Designing a minibinder against a Bacteroidota cytochrome c domain protein

The target is a cytochrome c domain-containing protein from Bacteroidota, or possibly one domain of it. Its sequence is: MKYLPKSKWKKAGLILLLLFGLFQFYPRPEKNISSVEAKNSIENLFPIPDSVLTILKTACYDCHSNNTRYPWYSNIQPVALFLNKHIVEGKKELNFDEFGTYTGRRQQSKLKAIASQVKDGDMPLSSYKAMHKEARLSDEERNLVTNWFRNQLNSLNR

The site is mostly helical, with hydrophobic side chains alongside a pair of serines and several basic residues. Facing it are two helices of a 66-residue minibinder, which starts as: SEEEIEELKFSLMILAAAIATVQLFLFYQDENGGDEEETEEAIEIMDELMERFNETAEKLDEAENQ

Structure prediction before any mutation:
């Protein structure tokens, strides 16, 4: 039976703490913040009820727009790197501030995807809901958003 | 007191490391389709850590301002 000395564990823990501390000096990604008015925002394409818009801003825009709200612990490495990865990937998949630049077919695809993923609970992600309690949507809020996006999709399909 | 201030600073450092660790776990669960029960437990742990962090930060602020 292999016995590991306690001093080895203390040394390993100290090394890990030092590496974690040194990692805090690793450059943080550029913050996702824009002062430019989003002329092509989905808000400028559709009359969005205030109830739906509030949900989009509290639960979706941080990863799907050009402006993210940053909690204080988002600056802790490596959280900062992983958060940026999620924002970059989320904007690449869907950017509400650039929705008007999408082709009609892409707009239809995204409206359908939003409705499906919100309905199924796939969005918002659990890691995001941990950062933002207000993004933990009730069934009523989930249905409100889902139904609105389905109605917009049906309107486009006319 | 200086001893209280140092204890509070140490507690905040531990809580911040714990918060970051839980957040990284949640990123991992999102990336890899993690178990729903484990994910929900991690969110509950995060809520508790944030509450304790905020309470400890308030105590430190009070101790430093006399």
């Amino acid at each position: 039976m292999k016995y590991l000395p306690k001093s080895k564990w203390k040394k390993a823990g100290l090394i890990l703490l030092l590496l974690f501390g040194l990692f805090q000096f690793y450059p943080r990604p550029e913050k996702n913040i824009s002062s430019v008015e989003a002329k092509n925002s989905i808000e400028n394409l559709f009359p969005i009820p205030d109830s739906v818009l509030t949900i989009l801003k509290t639960a979706c825009y941080d990863c799907h727009s050009n402006n993210t709200r940053y909690p204080w612990y988002s600056n802790i490495q490596p959280v900062a790197l992983f958060l940026n990865k999620h924002i970059v990937e989320g904007k690449k998949e869907l950017n509400f501030d650039e929705f008007g630049t999408y082709t009609g077919r892409r707009q239809q695809s995204k409206l359908k995807a939003i409705a499906s993923q919100v309905k199924d609970g796939d969005m918002p992600l659990s890691s995001y809901k941990a950062m933002h309690k207000e993004a933990r949507l009730s069934d009523e809020e989930r249905n409100l958003v889902t139904n609105w996006f389905r109605n917009q999709l049906n309107s486009l399909n006319r | 007191s200086e001893e209280e201030i140092e204890e509070l600073k140490f507690s905040l450092m531990i809580l911040a490391a714990a918060i970051a660790t839980v957040q990284l776990f949640l990123f991992y669960q999102d990336e890899n389709g993690g178990d729903e029960e484990e994910t929900e437990e991690a969110i509950e742990i995060m809520d508790e850590l944030m509450e304790r962090f905020n309470e400890t930060a308030e105590k430190l602020d009070e101790a430093e301002n006399q």

Every structure and every effect on binding described here is computed rather than measured. Each variant is built on the parent, the best design so far.

1. Which way does affinity move with M13Y/F53H? In the starting binder, M13 on the first helix has no steady partner, while F53 on the second rests against target W72. Upward, the prediction says, and both edits are kept. Y13 packs against target L17, F20 and G21 and hydrogen-bonds to the backbone of L17 and G21. H53 still meets target W72, though binder A16 loses it. Tyrosine's ring and hydroxyl plausibly supply the gain, but neither edit is tested alone.

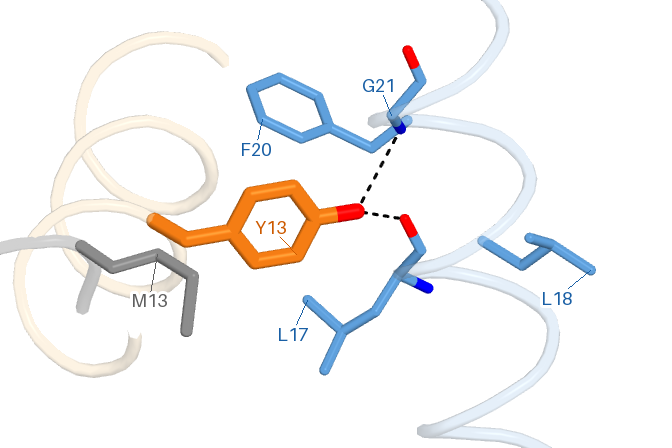
M13Y beside target L17, L18, F20 and G21, with the old side chain gray, the new one orange and target residues blue. Only one of the repeated predictions is pictured each time, with dashes for its possible hydrogen bonds; the text counts only contacts that most of the models share.

2. Does A20L/E31Y compromise binding? On the first helix, A20 only grazes target F20, I76, Q77 and V79, and E31 forms a salt bridge with target K85. Yes, predicted binding suffers, so the parent stays. L20 reaches target Y73 and I76, Y31 leans on K85 without the charge pairing, and binder Y13 loses target L17 and F20. The missing bridge may be costly, or the larger leucine may shift the helix.

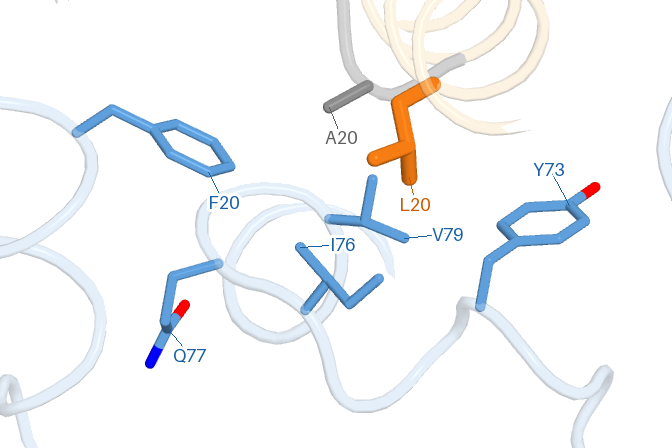
A20L with target F20, Y73, I76, Q77 and V79.

3. Is A17F/M46Q enhancing, neutral or detrimental? Binder A17 lies against target F20, while M46 on the second helix just brushes target A130. The predicted effect is enhancing, and this becomes the parent. F17 covers target L17 as well as F20, whereas Q46 remains marginal. Binder I43 picks up target A130, and M50 lets go of target W72. A ring burying more hydrophobic surface is the likeliest explanation, although the edits come together.

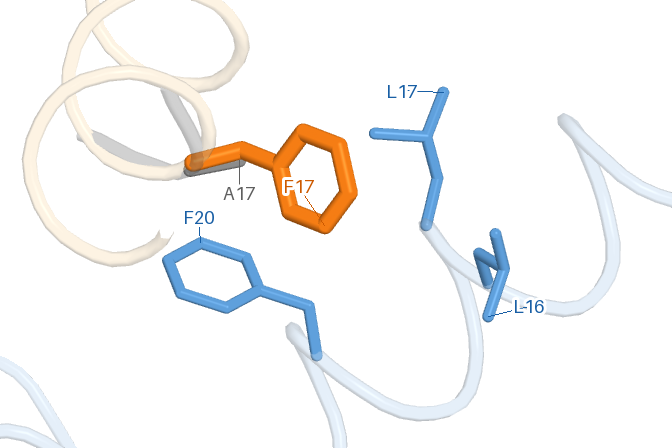
A17F with target L16, L17 and F20.

4. Does L24V/L26V/D30K make a better or a worse binder? Along the first helix, L24 touches target P78 and F82, and L26 touches target S127. D30 sits against target L125 and S127, hydrogen-bonding to the backbone of S126 and S127 and the S127 side chain. A far worse one, by prediction, and it is dropped. No reliable bound arrangement emerges. Lysine cannot accept hydrogen bonds as aspartate does, and the shorter valines may also weaken packing.

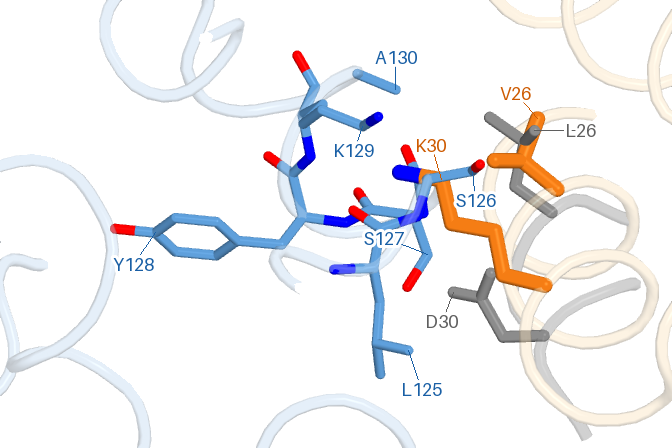
D30K and L26V overlaid on the parent's pose, with target L125 through A130.

5. Where does affinity go with A16T/F27Y/E31D? Binder A16 touches target F20, F27 lies among target V79, F82, L83, H86 and S127, and E31 pairs with target K85. Predicted affinity rises, and all three edits carry forward. T16 adds target I76, and Y27 keeps the old ring's partners except L83. D31 retains the salt bridge and hydrogen-bonds to target H86, while binder D30 now packs against target S126. The shorter acid may fit better here, though the credit cannot be divided.

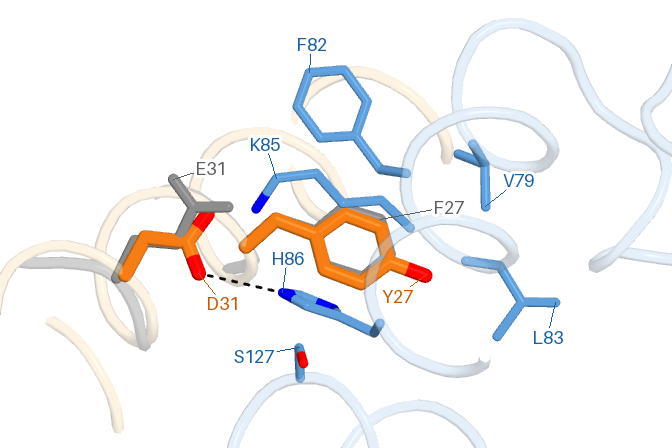
F27Y and E31D with target V79, F82, L83, K85, H86 and S127.

6. Is binding compromised by Y13K/L26P/D30Y? Binder Y13 holds target L17, F20 and G21, L26 meets target S127, and D30 engages target L125 through S127. Yes, severely in the model, and the parent stands. The complex cannot be placed with confidence. Each edit is suspect: lysine removes a packing ring, proline tends to disrupt a helix, and tyrosine puts bulk where a compact hydrogen-bond acceptor sat.

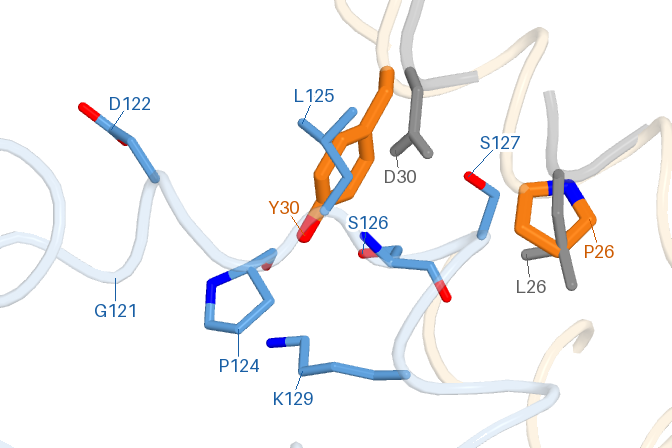
D30Y and L26P overlaid on the parent's pose, with target residues including L125, S126 and S127.

7. Should Y13N/D30G count as enhancing, neutral or detrimental? Both old side chains hydrogen-bond to the target's backbone, Y13 at L17 and G21, and D30 at S126 and S127. It is strongly detrimental to computed affinity and is set aside. N13 scarcely reaches target L17, and G30 has no lasting contact. The first helix seems to lose its grip at two widely separated points.

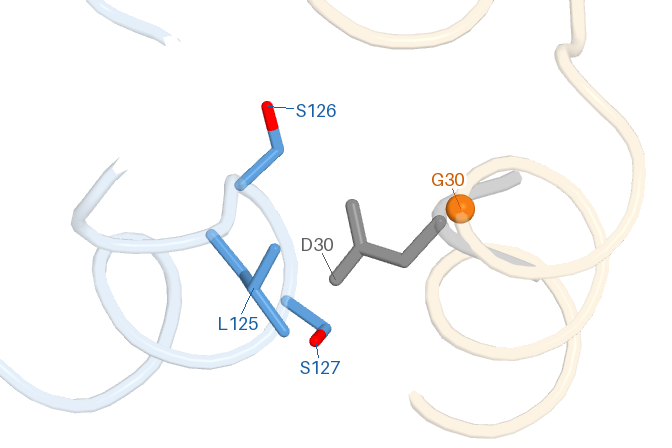
D30G with target L125, S126 and S127.

8. Is the binder better or worse with D31Q? The parent's D31 has a salt bridge to target K85 and a hydrogen bond to target H86. It is predicted to be much worse, so aspartate stays. This lone edit leaves no trustworthy pose. Glutamine is longer and uncharged, which suggests that pairing with K85 matters. Charge may not be the whole story, since the earlier Y31 variant still docks without it.

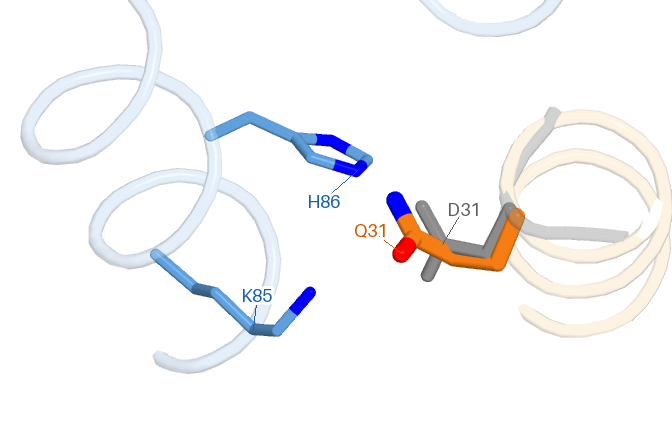
D31Q overlaid on the parent's pose, with target K85 and H86.

9. In which direction does T16S/L26M move affinity? Binder T16 contacts target F20 and I76, and L26 contacts target S127. Downward, as modelled, and neither edit is kept. S16 loses I76, while M26 spreads across target S126, S127 and A130. Binder D47 gains target K133, but Y27 and D30 lose packing against target V79 and S126 respectively, and D31 loses its salt bridge. That bridge and threonine's methyl group may be worth more than the added contacts.

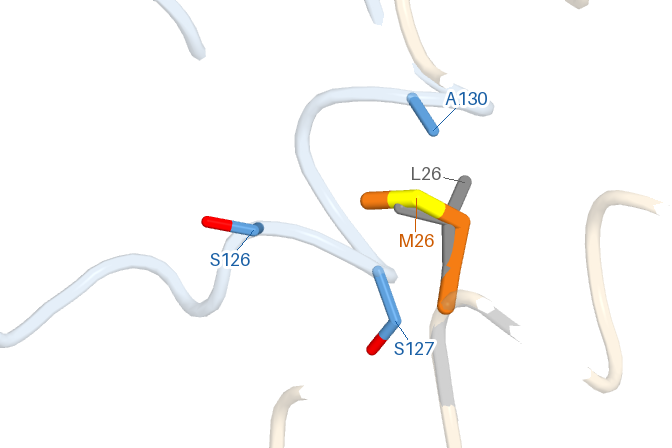
L26M with target S126, S127 and A130.

10. Does binding suffer with D30T/M50Y/H53M? Binder D30 hydrogen-bonds to target S126 and S127. On the second helix, M50 touches target W72, Y73 and M131, and H53 also touches W72. Yes, predicted binding falls sharply, leaving the parent in place. There is no dependable structure to inspect. Threonine probably cannot reproduce the carboxylate's hydrogen bonds, though the changes around target W72 could contribute too.

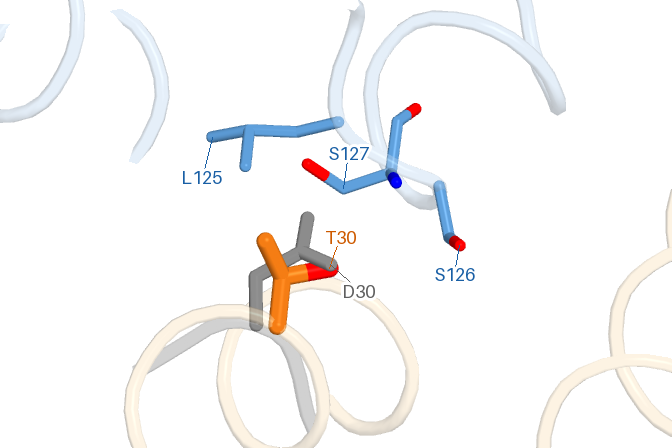
D30T with target L125, S126 and S127.

11. How does Q23L rate: enhancing, neutral or detrimental? Q23, on the first helix, packs against target V79 and M131 and hydrogen-bonds to the backbone of target S127. Enhancing, according to the prediction, and it joins the parent. L23 gives up that bond but nestles among target Y73, V79, S127 and M131. Binder Y27 and D30 lose packing against target V79 and S127 respectively. In these largely nonpolar surroundings, leucine's fit apparently outweighs a hydrogen bond.

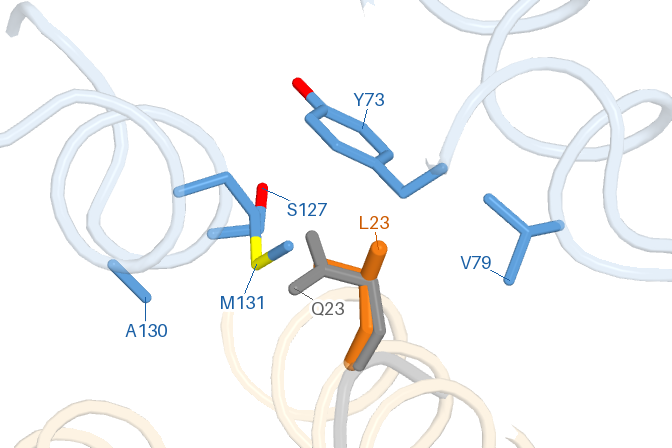
Q23L with target Y73, V79, S127, A130 and M131.

12. Does L24M leave a better or a worse binder? Binder L24 rests on target P78, V79 and F82. Neither, as predicted binding stays comparable, and the parent keeps leucine. M24 touches the same residues, suggesting that this patch accepts either of these similarly sized hydrophobic side chains.

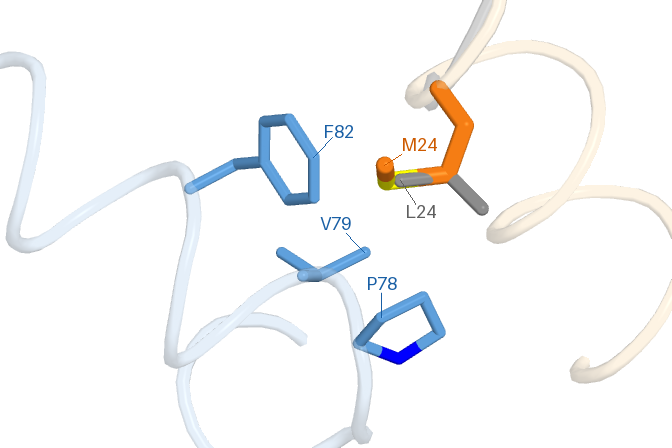
L24M with target P78, V79 and F82.

13. Which way does D30H/D31S take affinity? Binder D30 packs against target L125 and S126 and hydrogen-bonds to S126 and S127, while D31 engages target K85 and H86. Steeply downward in the calculation, so the variant is discarded. Its placement on the target is uncertain. Removing both neighboring carboxylates probably undoes the polar contacts at this end of the helix.

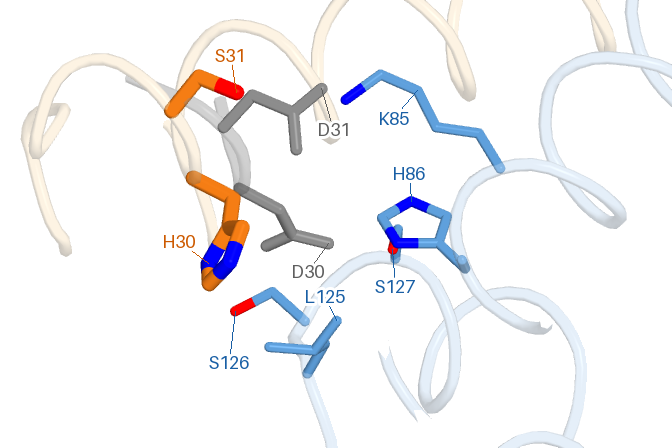
D30H and D31S with target K85, H86, L125, S126 and S127.

14. Does I14T/A20S weaken binding? Binder I14 touches target L17, and A20 touches target F20. No, predicted binding is about the same, and the parent is unchanged. T14 and S20 keep those partners, so both positions seem to tolerate a small polar side chain.

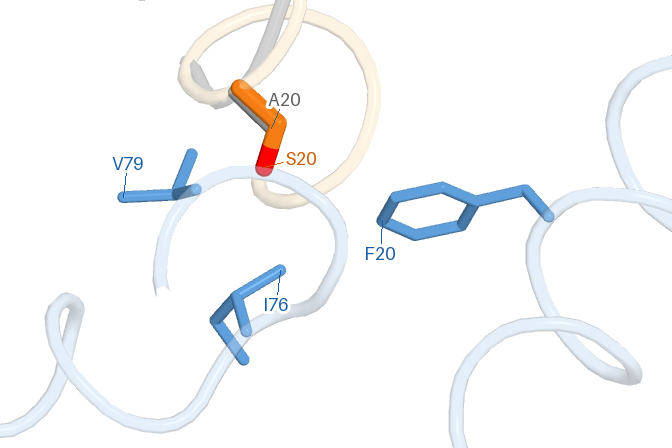
A20S with target F20, I76 and V79.

15. Is the effect of F17M/L23M enhancing, neutral or detrimental? Binder F17 covers target L17 and F20, and L23 meets target Y73, V79, S127 and M131. Detrimental to modelled affinity, so both edits are left behind. M17 keeps the ring's partners, but M23 loses Y73 and S127, even as binder M50 gains Y73. Flexible methionine may fill these spaces less snugly than a ring or a branched side chain.

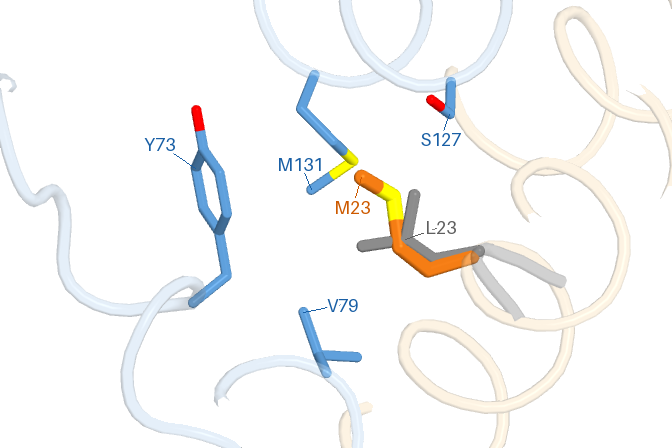
L23M with target Y73, V79, S127 and M131.

16. Would T21I/Y27F give a better or a worse binder? Binder T21 makes no consistent contact, while Y27 lies against target F82, H86 and S127. A worse one, the model predicts, and the parent remains. I21 finds no steady partner either, and F27 keeps the ring's contacts while adding target L83. The contacts do not explain the decline, which could come from either edit.

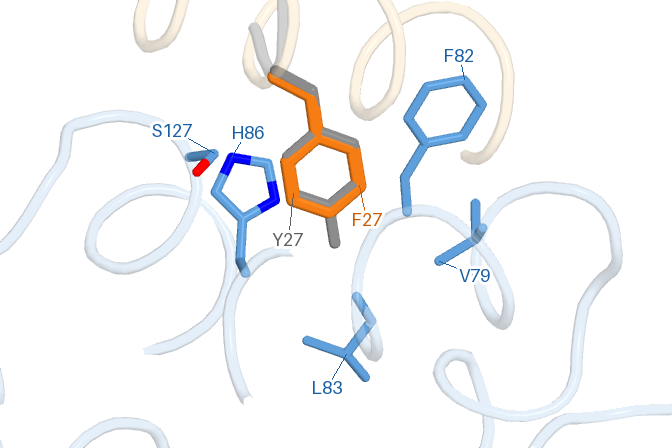
Y27F with target V79, F82, L83, H86 and S127.

17. How does affinity shift with A20W/H53A? Binder A20 sits against target F20, and H53 against target W72. Predicted affinity drops a long way, and the edits are not adopted. No convincing complex forms in the model. Tryptophan may be too large for a position that tolerates alanine and serine, while trimming H53 probably sacrifices packing against W72.

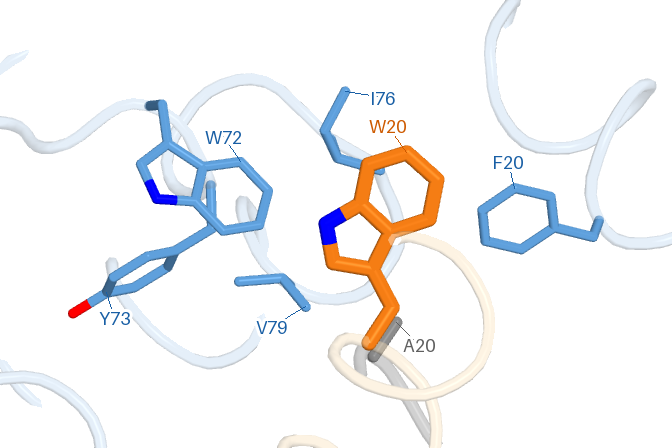
A20W with target F20, W72, Y73, I76 and V79.

The best design is variant 11, which carries M13Y/A16T/A17F/Q23L/F27Y/E31D/M46Q/F53H. It is predicted to bind far better than the start, with a confidently modelled interface. Its sequence is: SEEEIEELKFSLYILTFAIATVLLFLYYQDDNGGDEEETEEAIEIQDELMERHNETAEKLDEAENQ

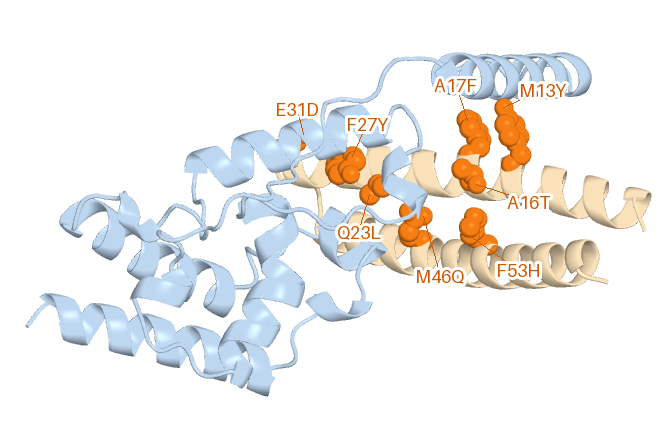
The whole final complex, with the target pale blue, the binder pale orange and side chains that differ from the start as orange spheres.

For this target, the predictions favor a first helix with aromatic residues at one end of its contact face, a hydrophobic middle and acids at the other end. Binder Y13 and F17 cover target L17 and F20, with the tyrosine also hydrogen-bonding to the backbone, and T16 reaches target I76. In the middle, leucine beats glutamine at binder position 23, among target Y73, V79 and M131. Position 24 takes leucine or methionine, and Y27 lays a ring against target F82 and H86.

At the acidic end, binder D30 hydrogen-bonds to target S126 and S127, and D31 pairs with target K85 and H86. Every variant replacing D30 fares far worse in prediction, though always alongside other edits, while the case for D31 includes an edit made alone. The second helix adds support, with M50 and H53 against target W72 and D47 bridging to target R136.

The predictions argue against removing either aspartate at binder positions 30 and 31. More tentatively, because those edits come in groups, they also argue against losing the ring at 13, putting proline in the first helix, or placing a bulky side chain at 20, where alanine or serine fits.